The target is 7,8-dihydroneopterin aldolase from Actinomycetota.

Target sequence: MADLIEIKGIKSFGFHGVFESENIKGQDFFVDVLLELDLTRASVTDDVTDTVNYAEITDLVVEEITGERVALIEKLAGRIATRIKVVFPQVATVSVTVHKPQAPVSAQVKDISVTITR

Starting minibinder sequence: SSPSYRETMRYAREIASGRGPEALAARGRELLARLERAARRASGAEREVLEQRVRLVRAQLGHLARFDLFTLEQQRILYDQYARAFARLARKLQ

Folding the sequences together gives this model.
């Protein structure tokens, strides 16, 4: 039974995508992060060293959105998830959802997203 | 979401005062040189982290080099993101 930290709607502008128009024009990306870990000690000690610093997670995610372009948001989500596990080894499971609501598809959609769990 | 009119006008004034994308790119190149030197001196996991930062700054400099292809609003968004990123990484090297 794991406790959870959830960070929703991390927004930044990036150039990820398979289409040339995406590489040139860019678009907004939104990322959600769900961390499963044991927060028992932090809930008692009130000590930030006993938990995961949310600001570091959001900085890491923004760095990935604004950094080296990838073709697939699956790859972006996977890279974010892997880096979180490396930087915060106390995290048992991380789920990263990358949203691409302005993706250039022919159908009308509200959103397109992928979730990668590590 | 789109930036407000006030945010875009603030950016336009920064361009006019000489704090535009070329000035930011110069800061980025200085940061890149510092990161590259630090990465060469480091090993193991520390080196891997620094090399990731090198790639990040290089990508952002590439976007800054093409800033004339973006609208003023897009430039403002990217400028603010990259300025904050450069400042954060520079502090981490202190």
């Amino acid at each position: 039974m794991a406790d959870l930290i959830e960070i929703k709607g991390i927004k930044s502008f990036g150039f990820h995508g398979v289409f040339e128009s995406e590489n040139i024009k860019g678009q907004d990306f939104f990322v959600d992060v769900l961390l499963e870990l044991d927060l028992t000690r932090a809930s008692v000690t009130d000590d930030v060293t006993d938990t995961v610093n949310y600001a570091e997670i959001t900085d890491l995610v923004v760095e990935e959105i604004t950094g080296e372009r990838v073709a697939l948001i699956e790859k972006l989500a996977g890279r974010i998830a892997t880096r979180i596990k490396v930087v915060f080894p106390q995290v048992a499971t991380v789920s990263v959802t990358v949203h691409k609501p302005q993706a250039p598809v022919s159908a009308q959609v509200k959103d397109i997203s992928v979730t990668i769990t590590r | 979401s789109s930036p407000s009119y006030r945010e875009t006008m603030r950016y336009a004034r920064e361009i006019a005062s000489g704090r535009g994308p070329e000035a930011l790119a110069a800061r980025g190149r200085e940061l890149l040189a510092r990161l590259e030197r630090a990465a060469r001196r480091a090993s193991g996991a520390e080196r891997e982290v620094l090399e990731q930062r090198v790639r990040l700054v290089r990508a952002q400099l590439g976007h800054l080099a093409r800033f004339d292809l973006f609208t003023l609003e897009q430039q403002r968004i990217l400028y603010d993101q990259y300025a904050r990123a450069f400042a954060r990484l520079a502090r981490k090297l202190q």

Every structure and binding outcome described here is a computational prediction, not a measurement.

The first candidate carries L56M and L89K, which, from what the model says, likely diminish binding. In the starting design, binder L56 in helix 3 rests against target E63, and L89 in helix 4 grazes the same glutamate. The variant cannot be placed reliably, so there is no evidence that the new lysine pairs with that acid. The starting design remains the current lead.

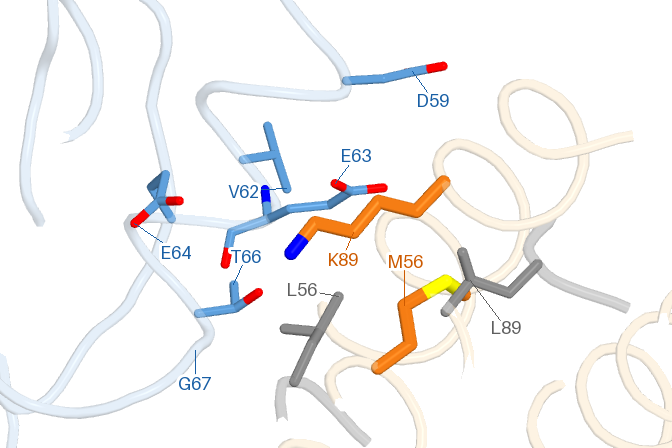
L56M and L89K near target E63, overlaid on the earlier pose, with old side chains in gray, new ones in orange and target residues in blue. These views use one predicted model apiece and draw its polar contacts as dashes; the description keeps to bonds found in a majority of the models.

Taken on its own, A45K appears to favor binding in the prediction. Neither residue at this helix 3 position touches the target consistently, so no direct contact explains the gain. The pose shifts: binder L56 moves from target E63 to E68, binder F70 and Q74 settle against target F13, and the R53 salt bridge to target E63 and the Q60 hydrogen bond to target T66 are lost. A45K is carried forward.

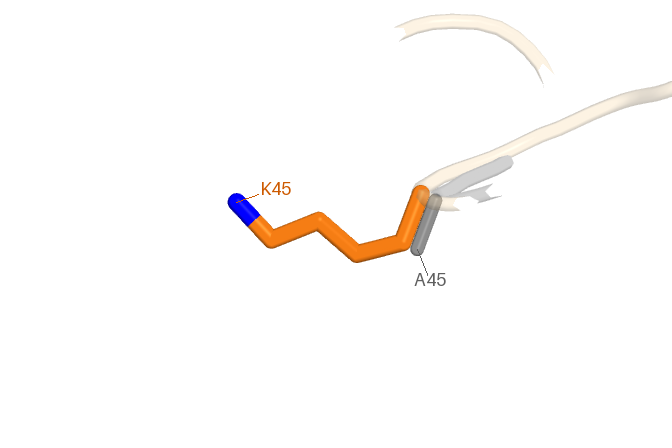
A45K, with the old binder overlaid on the new pose and no target residue near enough to draw.

Under the R66K/F70Y variant, interaction with the target is predicted to be strongly disfavored. Binder R66 in helix 3 only brushes target I24, whereas F70, in the following loop, lies against target F13, F15 and K25. Tyrosine may bring an unwelcome hydroxyl to this largely nonpolar patch, but the variant has no dependable pose and the mutations are confounded. The current lead stands.

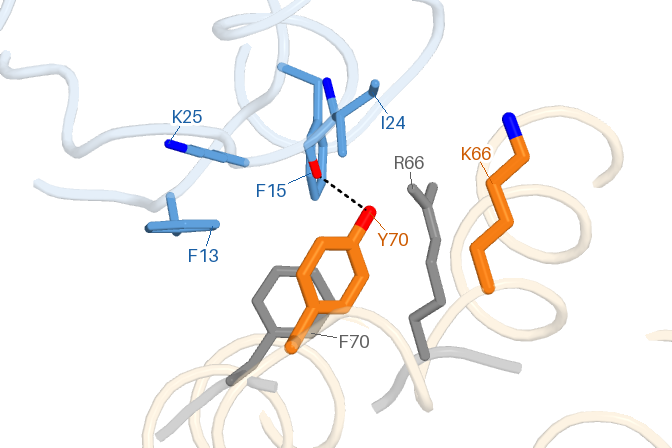
F70Y and R66K beside target F13, F15, I24 and K25.

According to the model, R66K alone likely diminishes binding. Lysine preserves the charge, yet the binder no longer adopts a well-defined position, which the arginine's marginal contact with target I24 does not explain. The loss is smaller than with the preceding pair, suggesting that F70Y adds a penalty there. R66 is kept.

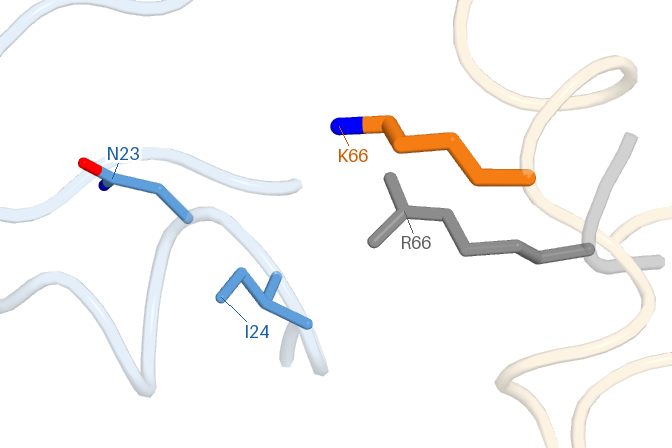
R66K next to target N23 and I24.

In isolation, H63M appears to disfavor predicted binding strongly. Binder H63 in helix 3 sits against the ring of target F15, and with methionine the model finds no reliable arrangement. A flat imidazole may suit this aromatic partner better than a flexible chain does. The mutation is discarded.

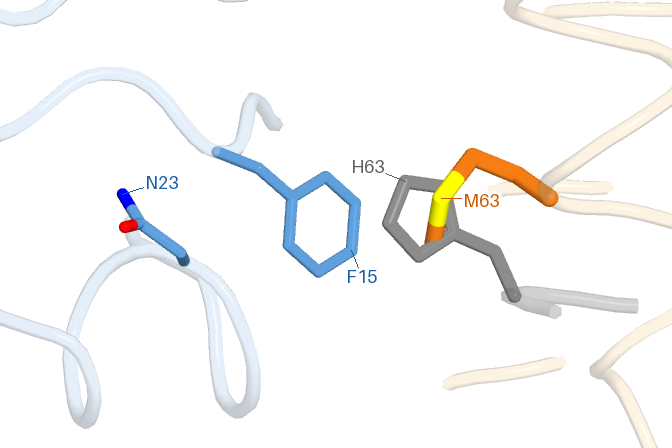
H63M beside target F15 and N23.

With R66V, the interaction is expected to be strongly disfavored. A nonpolar residue might seem a natural neighbor for target I24, but the complex becomes uncertain. Valine removes the charge and is a poorer helix former, which could explain why it fares worse than lysine. Since both lose, something particular to arginine seems to matter, and it stays.

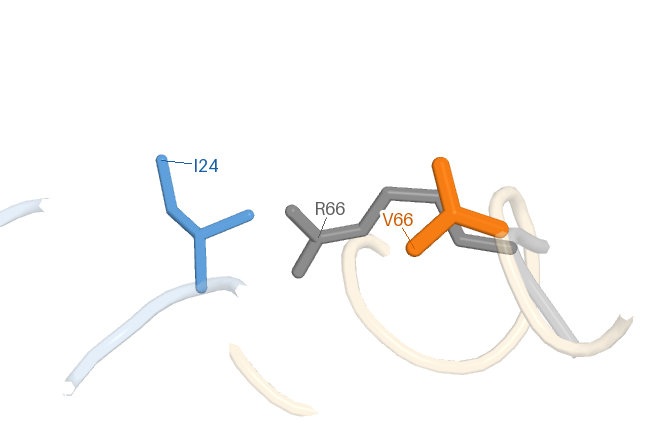
R66V next to target I24.

The model indicates that Q81R likely diminishes binding. In the current lead, binder Q81 in helix 4 nestles against target V62 and T66. A longer, charged side chain may be hard to accommodate there despite the acidic residues nearby, although the variant's placement is too uncertain to tell. Q81 is retained.

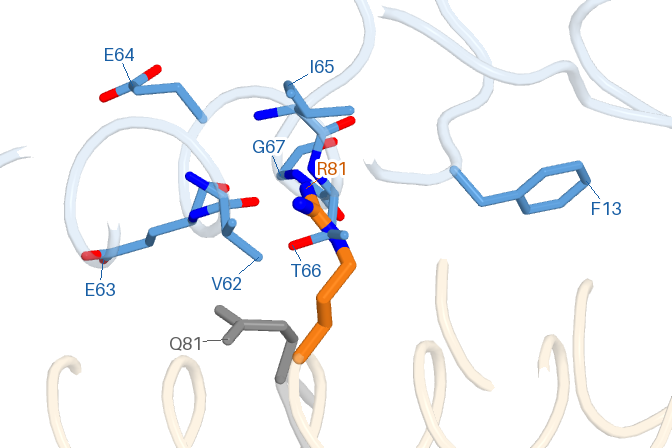
Q81R near target F13, V62 and T66, overlaid on the earlier pose.

Considered alone, D68P appears to be binding-neutral in the model. This helix 3 position has no lasting target contact with either residue, but the pose moves. Binder R55 gains packing and a salt bridge with target E68, L56 returns from target E68 to E63, and F70 and Q74 leave target F13. These gains and losses may offset each other, and the current lead is unchanged.

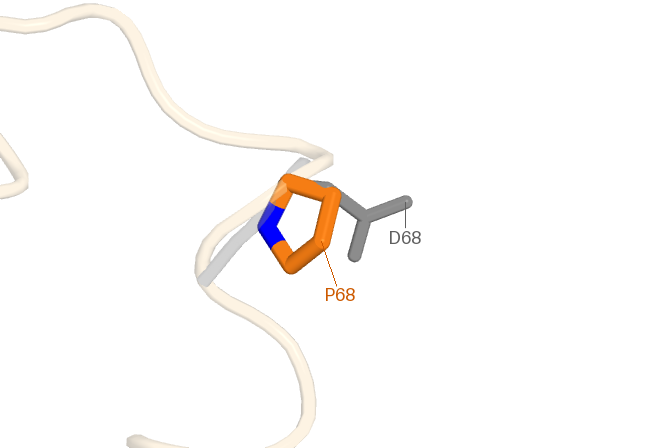
D68P, with the old binder overlaid on the new pose and no target residue within drawing range.

Under the Q52K/H63L variant, the computed interaction is strongly disfavored. Binder Q52 in helix 3 has no regular partner in the current lead, while H63 meets target F15. No trustworthy pose emerges. The result echoes H63M and fits the idea that an aliphatic residue cannot stand in for the histidine, though Q52K may contribute. Neither mutation is kept.

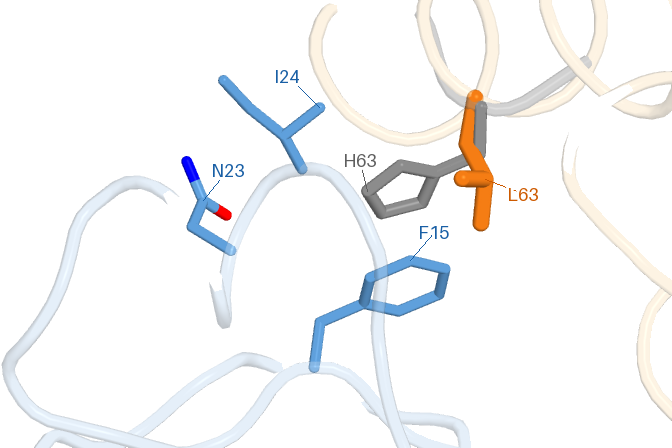
H63L near target F15, N23 and I24, overlaid on the earlier pose.

From what the model says, L56N with F70L likely enhances binding greatly. Where binder L56 simply leaned on target E68, asparagine lies against target G67 and hydrogen bonds to the E68 backbone. A short amide plausibly suits the exposed backbone of this loop. Binder L70 gives up the phenylalanine's packing on target F13, F15 and K25, and only skims I24 and K25.

The pose also shifts, bringing binder K45 onto target V86 and Q52 onto target R79, and restoring the salt bridge from binder R53 to target E63. Credit cannot be divided between the mutations, and both enter the current lead.

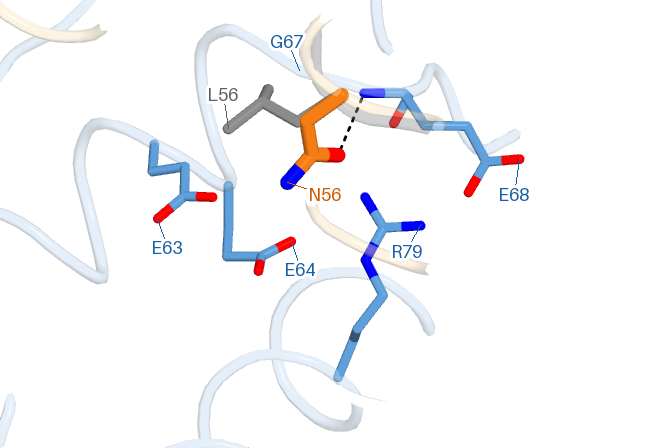
L56N near target G67 and E68, with the old binder overlaid on the new pose.

Taken as a pair, the reversions K45A and N56L appear to disfavor modelled binding strongly. Alanine loses the contact with target V86, and leucine still meets target G67 but cannot make the side-chain hydrogen bond to the E68 backbone. In the altered pose, binder L70 reaches target F13 and L78 reaches target T66, but Q52 leaves target E68 and R79, and the R53 salt bridge breaks. F70L without K45 and N56 thus falls well short of the current lead, which stands.

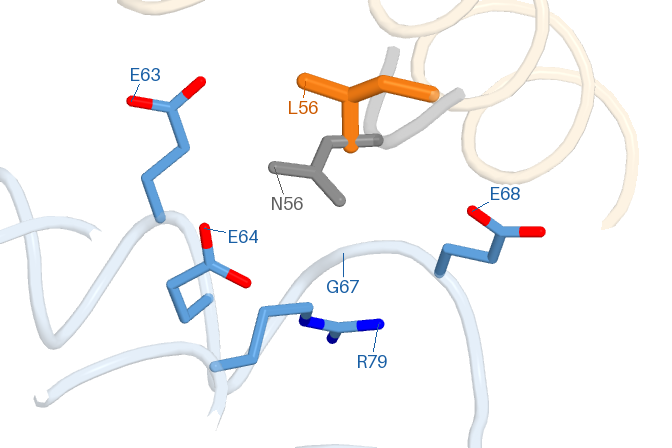
N56L beside target E64, G67 and E68.

For the R53A/R55Q variant, the interaction is predicted to be disfavored. Both helix 3 salt bridges disappear: binder A53 no longer engages target E63, and Q55 stays against target E68 without a charge to pair with it. Binder V49 gains contact with target V86, while R88 comes near the like-charged target R83. Weaker charge complementarity is a likely cause, and both arginines are kept.

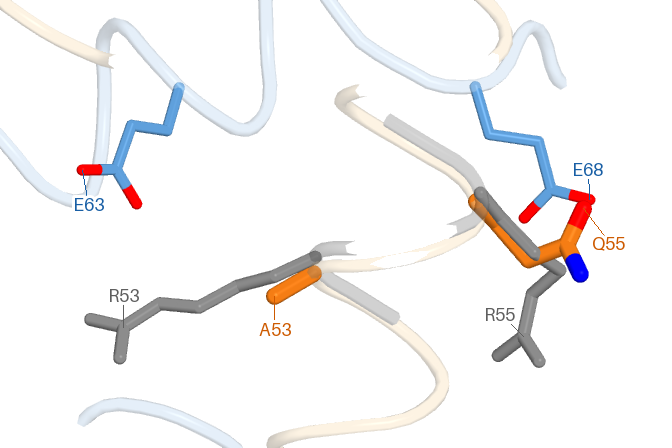
R55Q and R53A with target E63 and E68.

By the model's account, V49Q with N56G likely diminishes binding substantially. Binder residue 49 in helix 3 trades target R83 for V86, and G56 retains only a faint contact with target G67 and E68. Binder Q52 switches its hydrogen bond from target E68 to E64, and Y82 gains one to the target T66 backbone, but K45 leaves target V86 and Q81 leaves target S12. Losing the asparagine's hydrogen bond again accompanies a large drop, though glycine may also loosen the helix and V49Q may share the blame. The pair is dropped.

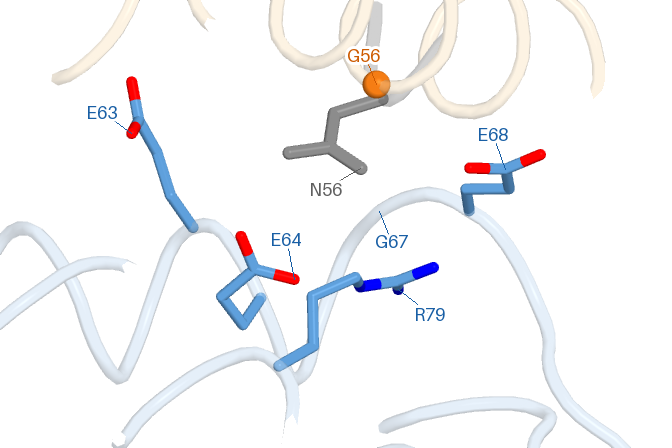
N56G beside target E64, G67 and E68.

Taken together, R55Y and L70D appear to disfavor computed binding strongly. Tyrosine cannot reproduce the salt bridge from binder R55 to target E68, and aspartate puts a charge where binder L70 lightly meets target I24 and K25. Either could be costly, but without a credible pose the cause stays open. The current lead is retained.

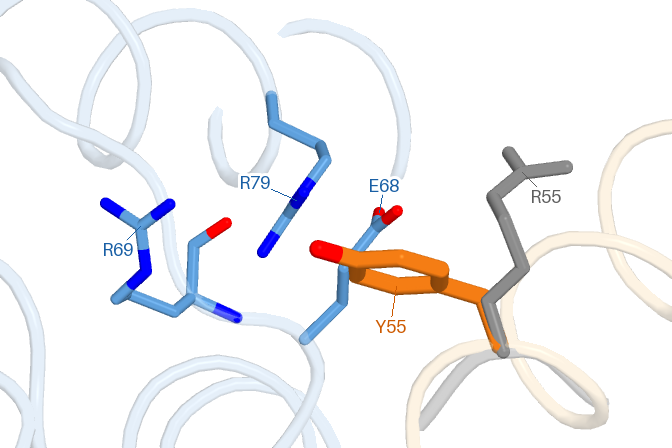
R55Y near target E68, R69 and R79, overlaid on the earlier pose.

Under the Q52S/Q74N variant, the interaction is expected to be favored. Binder S52 keeps contact with target R83 but gives up the glutamine's hydrogen bond to target E68 and its packing on R79. Binder R55 now forms a salt bridge with target E64 and lies along R79 despite their shared charge, perhaps using room that serine frees. In helix 4, N74 sits against target F13, which Q74 only grazed, while L89 loses target E63. Either shortening could be responsible, and both are carried forward.

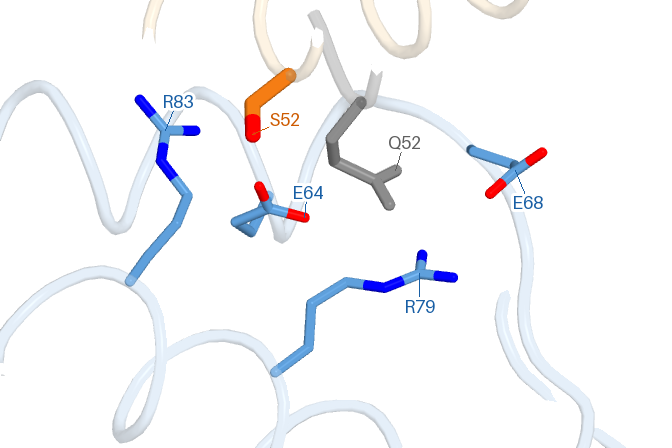
Q52S among target E64, E68, R79 and R83.

From what the model says, L69E likely has no appreciable effect on binding. Binder L69 in helix 3 rests on target I24, and glutamate keeps only a glancing contact. This nonpolar pairing therefore seems to contribute little. The current lead keeps its leucine.

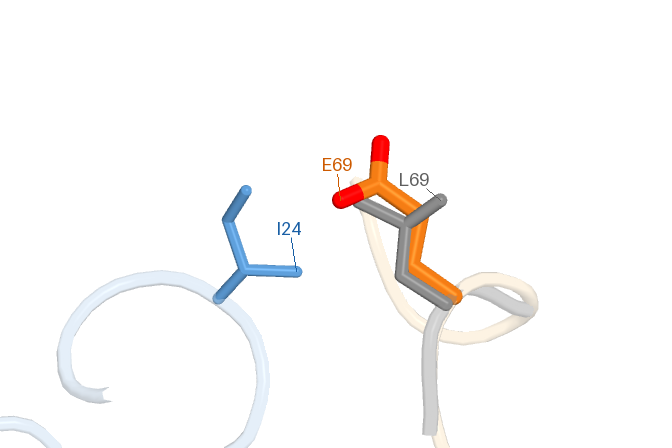
L69E next to target I24.

On its own, A59L appears to disfavor predicted binding strongly. Binder A59 in helix 3 fits against target G67 and E68, and with leucine the model cannot settle on a pose. Glycine lets a helix approach closely, so the larger side chain probably pushes the binder off this loop. A59 is retained.

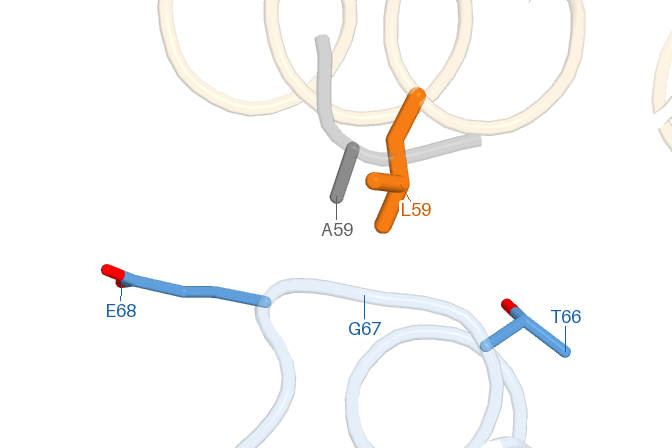
A59L facing target T66, G67 and E68.

With L78V, the interaction is predicted to be favored. Binder residue 78 in helix 4 moves its contact from target F15 to F13, while Q81 loses target S12. The compact valine may fit better beside F13, although the contacts alone do not establish why. This candidate becomes the current lead.

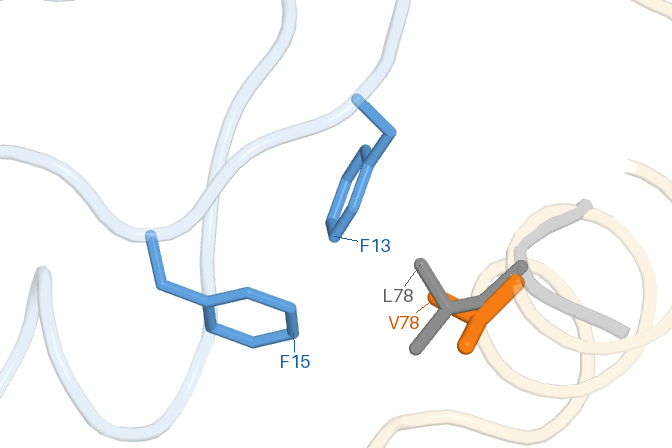
L78V beside target F13 and F15.

The best design overall combines A45K, Q52S, L56N, F70L, Q74N and L78V. It is predicted to bind far better than the starting design, and its interface is modelled with confidence.

Final sequence: SSPSYRETMRYAREIASGRGPEALAARGRELLARLERAARRASGKEREVLESRVRNVRAQLGHLARFDLLTLENQRIVYDQYARAFARLARKLQ

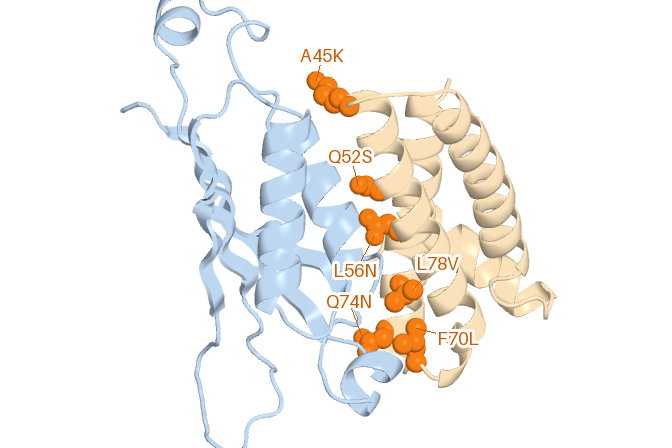
The whole final complex, with the target in pale blue, the binder in pale orange and side chains that differ from the start as orange spheres.

The predictions favor a binder that meets the target's T66 to E68 stretch with small or polar side chains. Binder A59 fits against G67 and E68, and N56 hydrogen bonds to E64 and the E68 backbone, although N56 is never tested alone. Binder Q60 and Y82 hydrogen bond to target T66 and its backbone, respectively. The surrounding acids are matched by positive charge: binder R53 pairs with target E63, R55 with E64 and E68, and R88 and K92 with D59. Further along, binder K45 rests on target V86 and a small S52 on R83.

At the target's aromatic patch, the predictions favor histidine at binder position 63 against F15, joined by leucine at 70. Target F13 is covered by the modestly sized binder residues N74, I77 and V78, and by Q81, which also hydrogen bonds to its backbone. Arginine is preferred at binder position 66 for reasons the contacts leave unclear, whereas positions 68 and 69 tolerate the substitutions tried.

The predictions argue against added bulk at binder position 59, arginine at 81, aliphatic replacements for H63, and lysine or valine at 66. On the less direct evidence of paired mutations, they also discourage removing the arginines at 53 and 55, replacing N56 with leucine or glycine, and placing tyrosine or aspartate at 70.